Target, a DUF3168 domain-containing protein: MASAEYELQVAIVSRLKADSTLAALIGARVYDQPPTPVTYPYFTIGEAQTIRDDATCVSGGKVYLTMHAWSQAVGFPEVKRIAEAVVESLHLAPLALPTNRLVSIMHRQTRTFRDADGLTSHAVIDFVASTHKPLA

Starting nanobody: QVQLVESGGGLVQPRGSLRLSCAASGFTLFISMTSWYRQAPGKEREMVSTIESKGGRANYSDSVKGRFTISRDNAKNTVYLHMNSLKPEDTAVYYCNAVLFLQNPWGQGTQVTVSS

Computed backbone of the complex, before any changes:
Amino acid sequence: MASAEYELQVAIVSRLKADSTLAALIGARVYDQPPTPVTYPYFTIGEAQTIRDDATCVSGGKVYLTMHAWSQAVGFPEVKRIAEAVVESLHLAPLALPTNRLVSIMHRQTRTFRDADGLTSHAVIDFVASTHKPLA
Amino acid sequence: QVQLVESGGGLVQPRGSLRLSCAASGFTLFISMTSWYRQAPGKEREMVSTIESKGGRANYSDSVKGRFTISRDNAKNTVYLHMNSLKPEDTAVYYCNAVLFLQNPWGQGTQVTVSS
């Protein structure tokens, strides 16, 4: 049984790895769980967050996605370019899912931080995806 | 509603130890990146340590690396900062912060004072 979250993760990883602009920045370093040690820069697809709200759609649902980019280049330009490439690749992208149907995937916010080590730049990239379940 | 509450601060002698706690309610710390910040009088707030969601990878500022350890207890929905070899320069109000979807909640802070 494939959840909308699982199908979305697979489709997002496939699309991001196929994006030539992103590949030029991070290569194939799109991870669910990054290796130890990790090579910078890299991108992680965090687990979907389910935030309680009034709506649980009977015919589908909303998937709240928080993703991360990491860079050790000087300043924020590299991590910002990675985040921009991810947003350009995914915002309103027509992702094909095996059983669920993607209604929309929309970028909501990008936040940029310097990590405590003073060396690592970090972008947090939020998306909301709306999906419909297949007919029973 | 989301909330973070820090505790465990106090007065301690140099080279002493303290453990700070950051308890979360209304959300699960396992799925959020959590950071400790501190602000000394007259200084800007600075990030001290970060623990990532899921895998628990930790990051530290140079000023505390090797002396402080950040950890998470998922069963108690709490993040800790274990502070060892404390110095007067560590005197500050310590705050915890989490990264959630569209939100960055802060706690109210807990005072740490290191004096000889």

The site lies across target strands carrying Glu47, Gln49, Tyr64, Trp70, Arg111, Phe113 and Asp126, and nearby loops carrying Asp32, Asp115 and Asp117. Residues are numbered sequentially along each chain, without antibody numbering. All structures and binding outcomes here are computed, and none has been checked by experiment. Every change is in the nanobody, and each mutant is compared with the reference, the best design so far.

What do Asn59Lys and Phe101Val do to the starting design? Asn59 in CDR2 hydrogen-bonds to target Asp117, while Phe101 in CDR3 lies against target Tyr64, Arg108, Asp126 and Phe127.

Prediction: The pair is predicted to weaken binding greatly, leaving no reliable bound structure. Either the lost ring or the disturbed hydrogen bonds could be responsible.

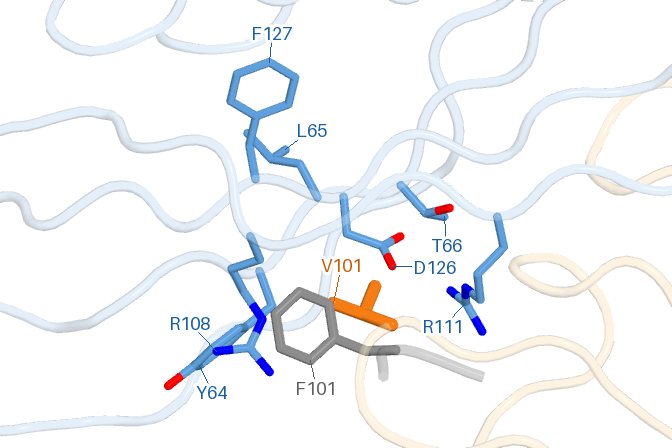
Phe101Val near target Tyr64, Asp126 and Phe127, with the old side chain gray, the new one orange and the target blue. The close-ups each come from a single predicted structure, whose polar contacts are dashed; some don't hold up in repeat predictions, and the text doesn't count them.

How do Thr50Val and Gln103Tyr compare? Thr50 in CDR2 grazes target Ala116, and Gln103 in CDR3 bonds to target Arg111 through its own backbone.

Prediction: Modelled binding is essentially unchanged, so the reference stays. Val50 only brushes target Asp115, and Tyr103 keeps the backbone bond, which needs no particular side chain.

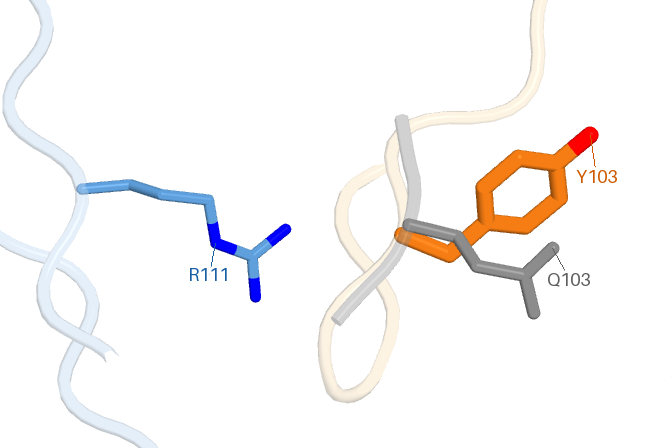
Gln103Tyr beside target Arg111.

What follows from Phe30Arg with Val99Ile? Phe30 in CDR1 hardly reaches target Glu47, while Val99 in CDR3 rests on target Phe113 and Val124.

Prediction: This mutant is predicted to strengthen binding greatly and becomes the reference. The backbones of Arg30 and Thr28 now bond to target Gln49, and Leu29 settles against target Gln49 and Tyr64, although Arg57 loses a hydrogen bond. Ile99 keeps the same partners. A better-seated CDR1 and a fuller hydrophobic contact may both contribute.

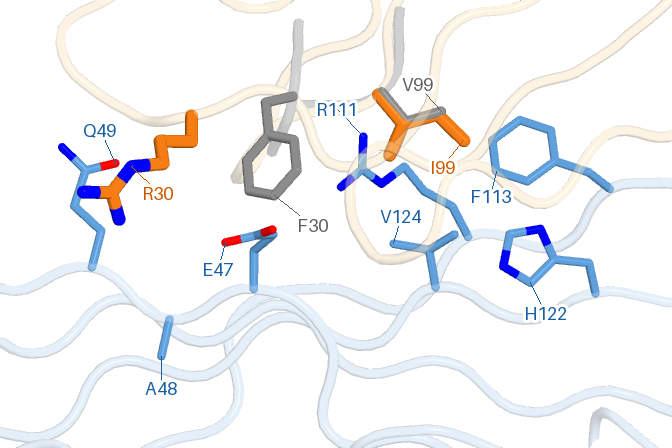
Val99Ile and Phe30Arg with target Glu47, Gln49, Phe113 and Val124.

What happens with Leu29Ala and Ser32Pro, both in CDR1? Leu29 touches target Gln49, Ile51 and Tyr64, and Ser32 sits against target Glu47.

Prediction: Binding is predicted to diminish sharply. Ala29 reaches only Gln49, and Pro32 stays by Glu47. Arg30 gains a salt bridge to Glu47, but both backbone bonds to Gln49 disappear. A smaller anchor or a proline-constrained backbone may unseat the loop.

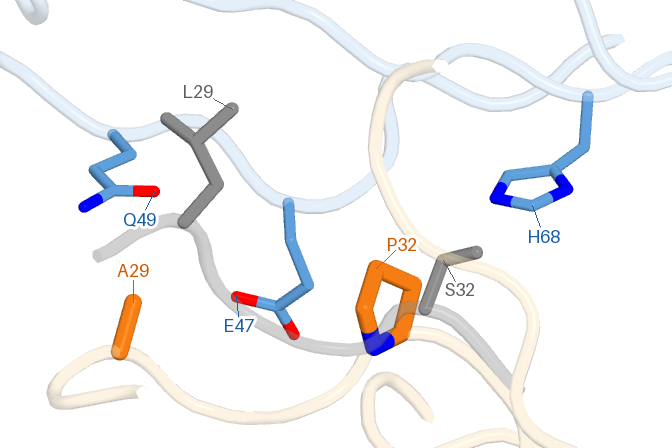
Leu29Ala and Ser32Pro near target Glu47 and Gln49, with the old binder laid onto the new pose.

What about Ser32His with Leu100Ile? Ser32 contacts target Glu47, and the backbone of Leu100 in CDR3 bonds to target Arg111.

Prediction: The changes are predicted to boost binding, and both enter the reference. His32 keeps Glu47 and also touches and hydrogen-bonds to target Thr66, while Arg30 forms a salt bridge with Glu47. Ile100 retains the backbone bond. Histidine's longer polar reach is a plausible cause, though it is not tested alone.

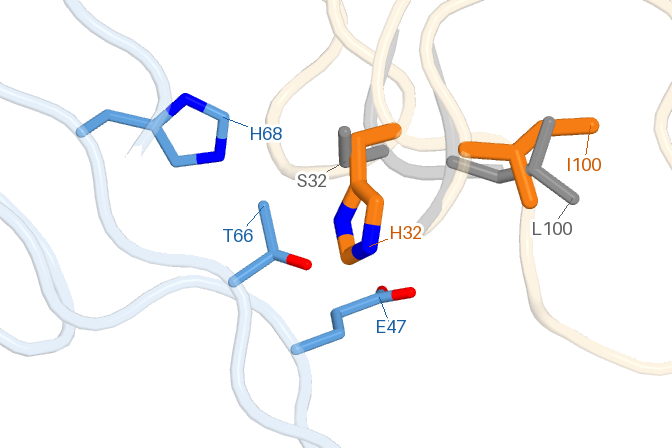
Ser32His and Leu100Ile with target Glu47, Thr66 and His68.

How does the interface respond to Arg30Leu and Arg57Phe? Arg30 pairs with target Glu47 and bonds to target Ala48 and Gln49. Arg57 in CDR2 bonds to target Tyr40 and pairs with target Asp115.

Prediction: This pair is predicted to weaken binding. Leu30 still touches Glu47 and keeps its backbone bond to Gln49, but Phe57 finds no lasting partner. Losing both salt bridges to this acidic surface probably matters.

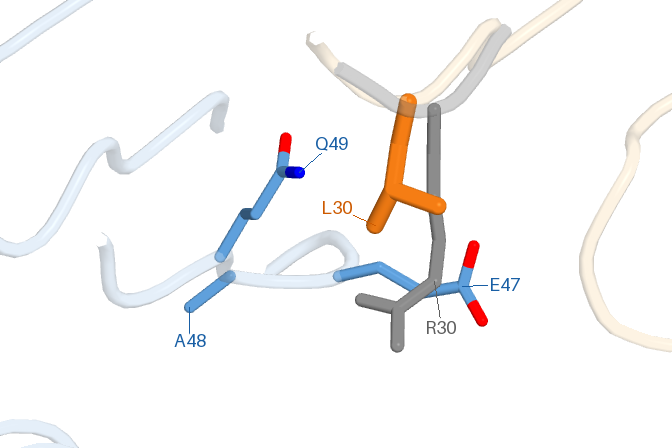
Arg30Leu beside target Glu47, Ala48 and Gln49.

What comes of Arg57Lys with Phe101Ala? Arg57 engages target Tyr40 and Asp115, while Phe101 lies among target Tyr64, Leu65, Arg108 and Asp126 through Val128.

Prediction: The mutant is predicted to diminish binding severely, and no dependable complex emerges. Lysine preserves the charge whereas alanine removes the whole ring, making position 101 the likelier cause.

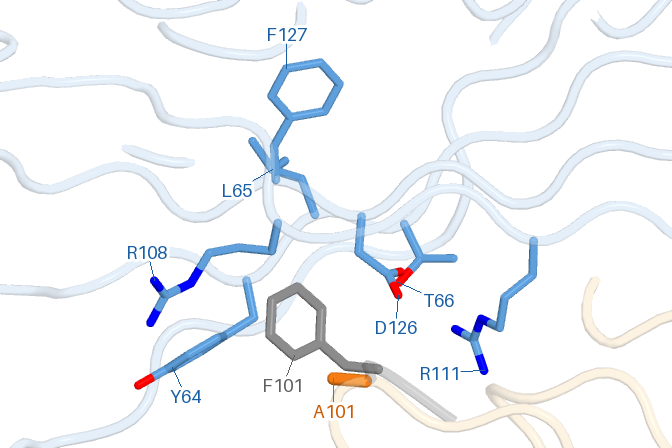
Phe101Ala laid onto the reference pose, near target Tyr64, Arg108 and Phe127.

Where do Leu29Ile and Phe101Leu lead? Leu29 rests on target Gln49 and Tyr64, and Phe101 meets Tyr64 and the target strand around Phe127.

Prediction: Binding is predicted to weaken greatly, with no trustworthy placement of the nanobody. Both side chains remain hydrophobic, which suggests that shape matters too.

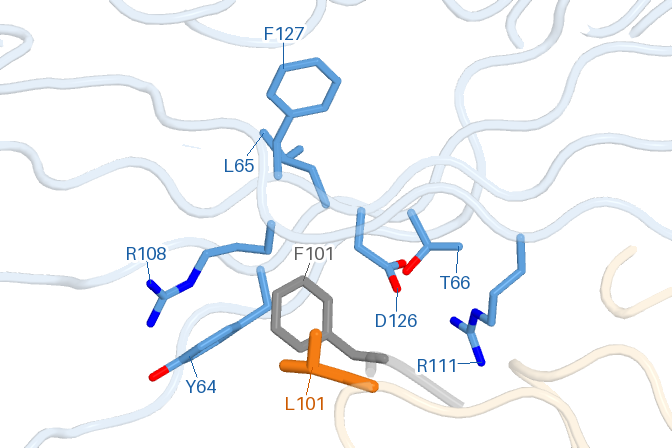
Phe101Leu laid onto the reference pose, near target Tyr64, Asp126 and Phe127.

What is the effect of Thr28Gln and Thr50Pro? The backbone of Thr28 in CDR1 bonds to target Gln49, and Thr50 just brushes target Asp115.

Prediction: Together they are predicted to diminish binding. Gln28 has no stable contact, and Pro50 only skims target Asp115 and Ala116. New contacts form elsewhere, but Leu29 leaves Gln49 and Tyr64, suggesting that either change shifts CDR1 unfavorably.

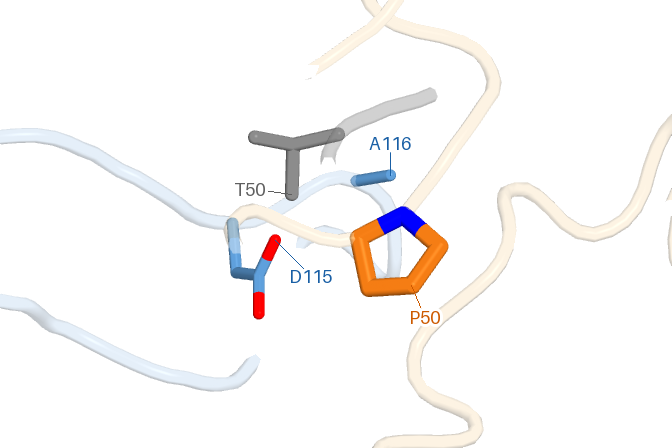
Thr50Pro beside target Asp115 and Ala116.

How do Arg30Lys and Phe101Arg fare? Arg30 engages target Glu47, Ala48 and Gln49, and Phe101 occupies the patch around target Tyr64 and Phe127.

Prediction: They are predicted to weaken binding drastically, and the bound arrangement becomes uncertain. A positive charge at 101 may sit poorly near target Arg108, though Lys30 could also contribute.

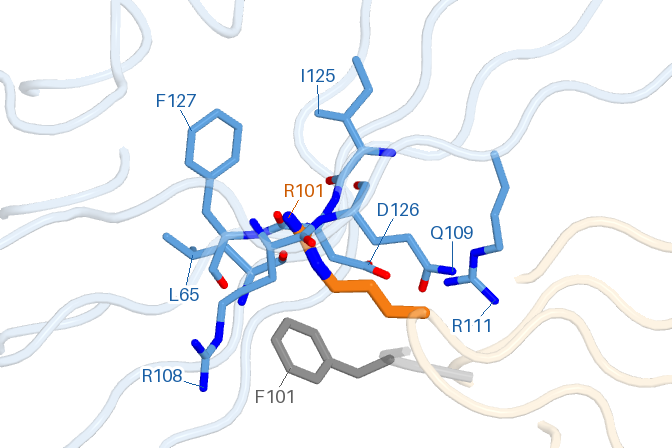
Phe101Arg laid onto the reference pose, near target Arg108, Arg111 and Asp126.

What if Leu29Ile accompanies Phe101Tyr? Leu29 contacts target Gln49 and Tyr64, while Phe101 spans target Tyr64, Leu65, Arg108 and Asp126 through Val128.

Prediction: Computed binding holds about level, and the reference is kept. Ile29 only grazes Gln49. Tyr101 retains most of its neighbors and hydrogen-bonds to the Phe127 backbone. This mutant differs from the Leu29Ile and Phe101Leu mutant only at 101, so tyrosine clearly outperforms leucine there, probably through its aromatic ring.

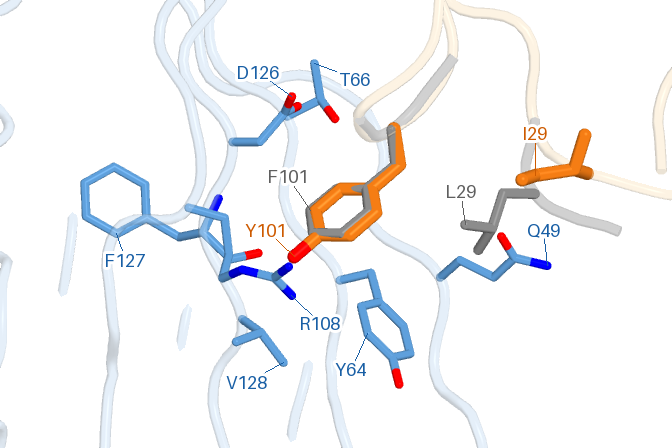
Phe101Tyr and Leu29Ile with target Gln49, Tyr64 and Phe127.

What do Leu29Ser and Asn104Met bring? Leu29 lies on target Gln49 and Tyr64, and Asn104 in CDR3 touches target Phe113.

Prediction: This combination is predicted to diminish binding greatly and yields no credible complex. Serine, like alanine, may be too small at 29, but the role of Met104 is unresolved.

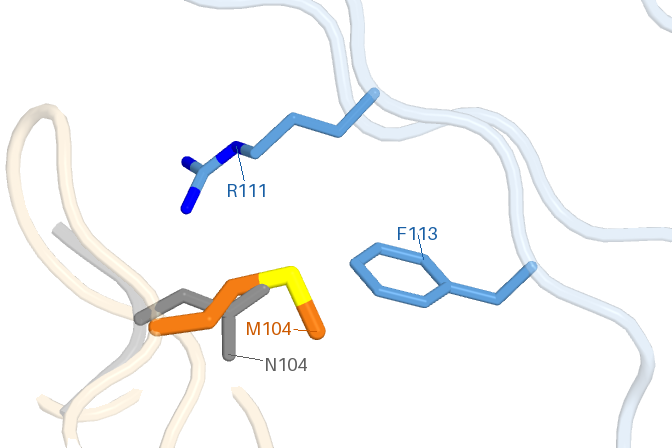
Asn104Met laid onto the reference pose, beside target Arg111 and Phe113.

How about Ile99Ser with Ile100Leu? Ile99 sits against target Phe113 and Val124, and the Ile100 backbone bonds to target Arg111.

Prediction: Binding is predicted to weaken sharply, without a well-defined bound structure. Earlier references accommodate Leu100, so the likelier cause is a small polar serine facing a hydrophobic patch.

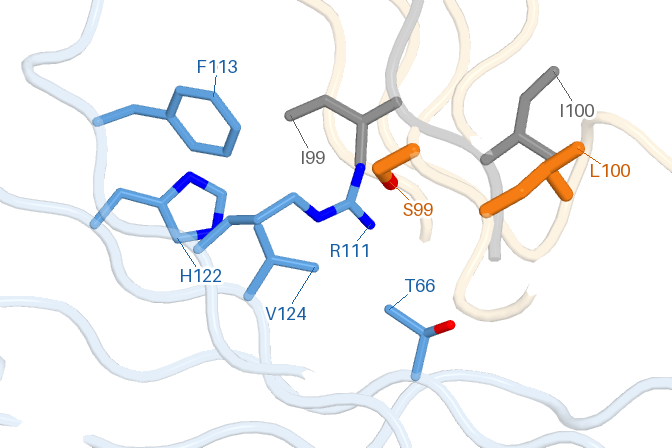
Ile99Ser and Ile100Leu with target Arg111, Phe113 and Val124.

What results from Leu29Phe and Glu52Met? Leu29 touches target Gln49 and Tyr64, and Glu52 in CDR2 lies against target Trp70.

Prediction: These changes are predicted to strengthen binding, giving a new reference. Phe29 rests on target Ile51 and Tyr64, and Met52 contacts target His68 as well as Trp70, although Met33 loses its Trp70 contact. Both new side chains plausibly suit these nonpolar and aromatic surfaces, and neither can be credited alone.

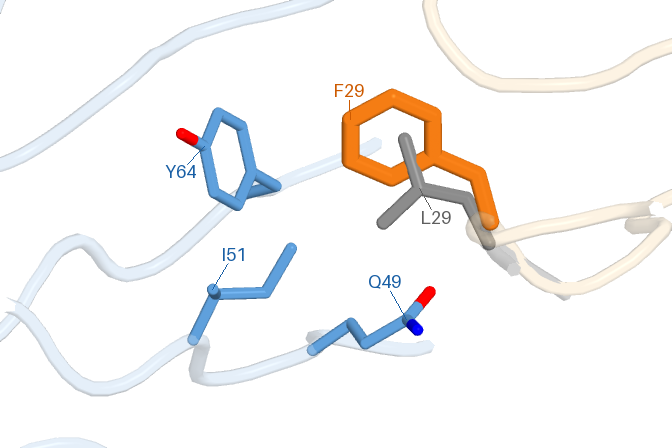
Leu29Phe beside target Gln49, Ile51 and Tyr64.

What happens with Arg30Tyr and Phe101Met? Arg30 bonds to target Ala48 and Gln49, while Phe101 contacts target Tyr64, Asp126 and Phe127.

Prediction: The pair is predicted to diminish binding greatly, with no reliable docking. This fits the other non-aromatic replacements at 101, though losing Arg30 may also hurt.

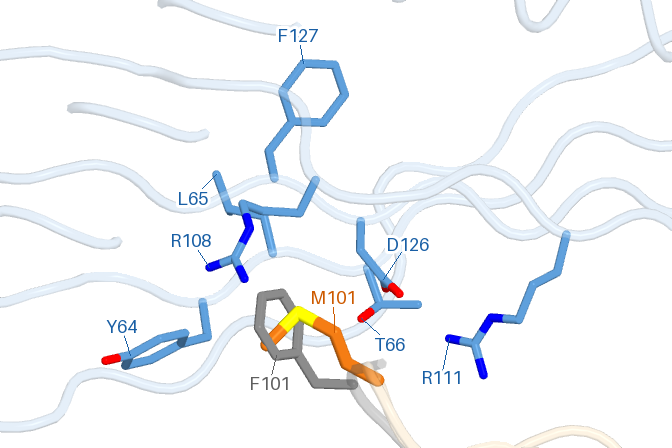
Phe101Met laid onto the reference pose, near target Tyr64, Asp126 and Phe127.

The best design carries Leu29Phe, Phe30Arg, Ser32His, Glu52Met, Val99Ile and Leu100Ile. Its interface is modelled with confidence, and it is predicted to bind far better than the start.

Final nanobody: QVQLVESGGGLVQPRGSLRLSCAASGFTFRIHMTSWYRQAPGKEREMVSTIMSKGGRANYSDSVKGRFTISRDNAKNTVYLHMNSLKPEDTAVYYCNAIIFLQNPWGQGTQVTVSS

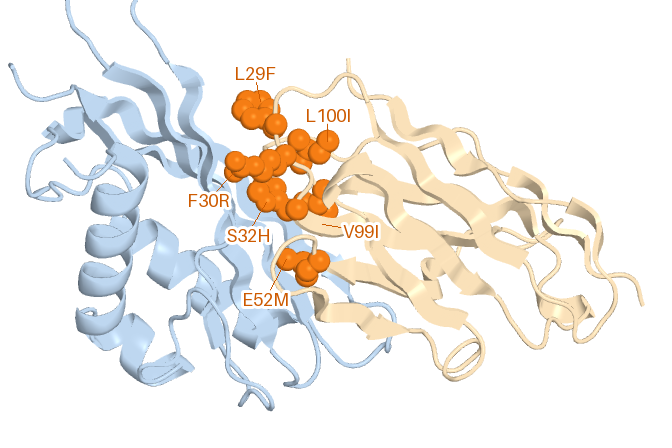
The final complex, with the target pale blue, the nanobody pale orange and the changed side chains as orange spheres.

The predictions favor an aromatic ring at nanobody position 101, against target Tyr64 and Phe127, and a branched hydrophobic residue at 99, against target Phe113 and Val124. CDR3 also uses its backbone to hold target Arg111 and Asp126, leaving some side-chain freedom at 100 and 103. In CDR1, they favor a bulky hydrophobe at 29, arginine at 30 near target Glu47 through Gln49, and histidine at 32 reaching target Thr66. In CDR2, they favor methionine at 52 by target Trp70, with Arg57 and Asn59 serving the acidic target loop at Asp115 and Asp117.

They argue against non-aromatic residues at 101, small ones at 29 or 99, hydrophobic replacements for both arginines, and proline at 32 or 50. Because every mutant pairs two changes, most of these single-position preferences remain inferences.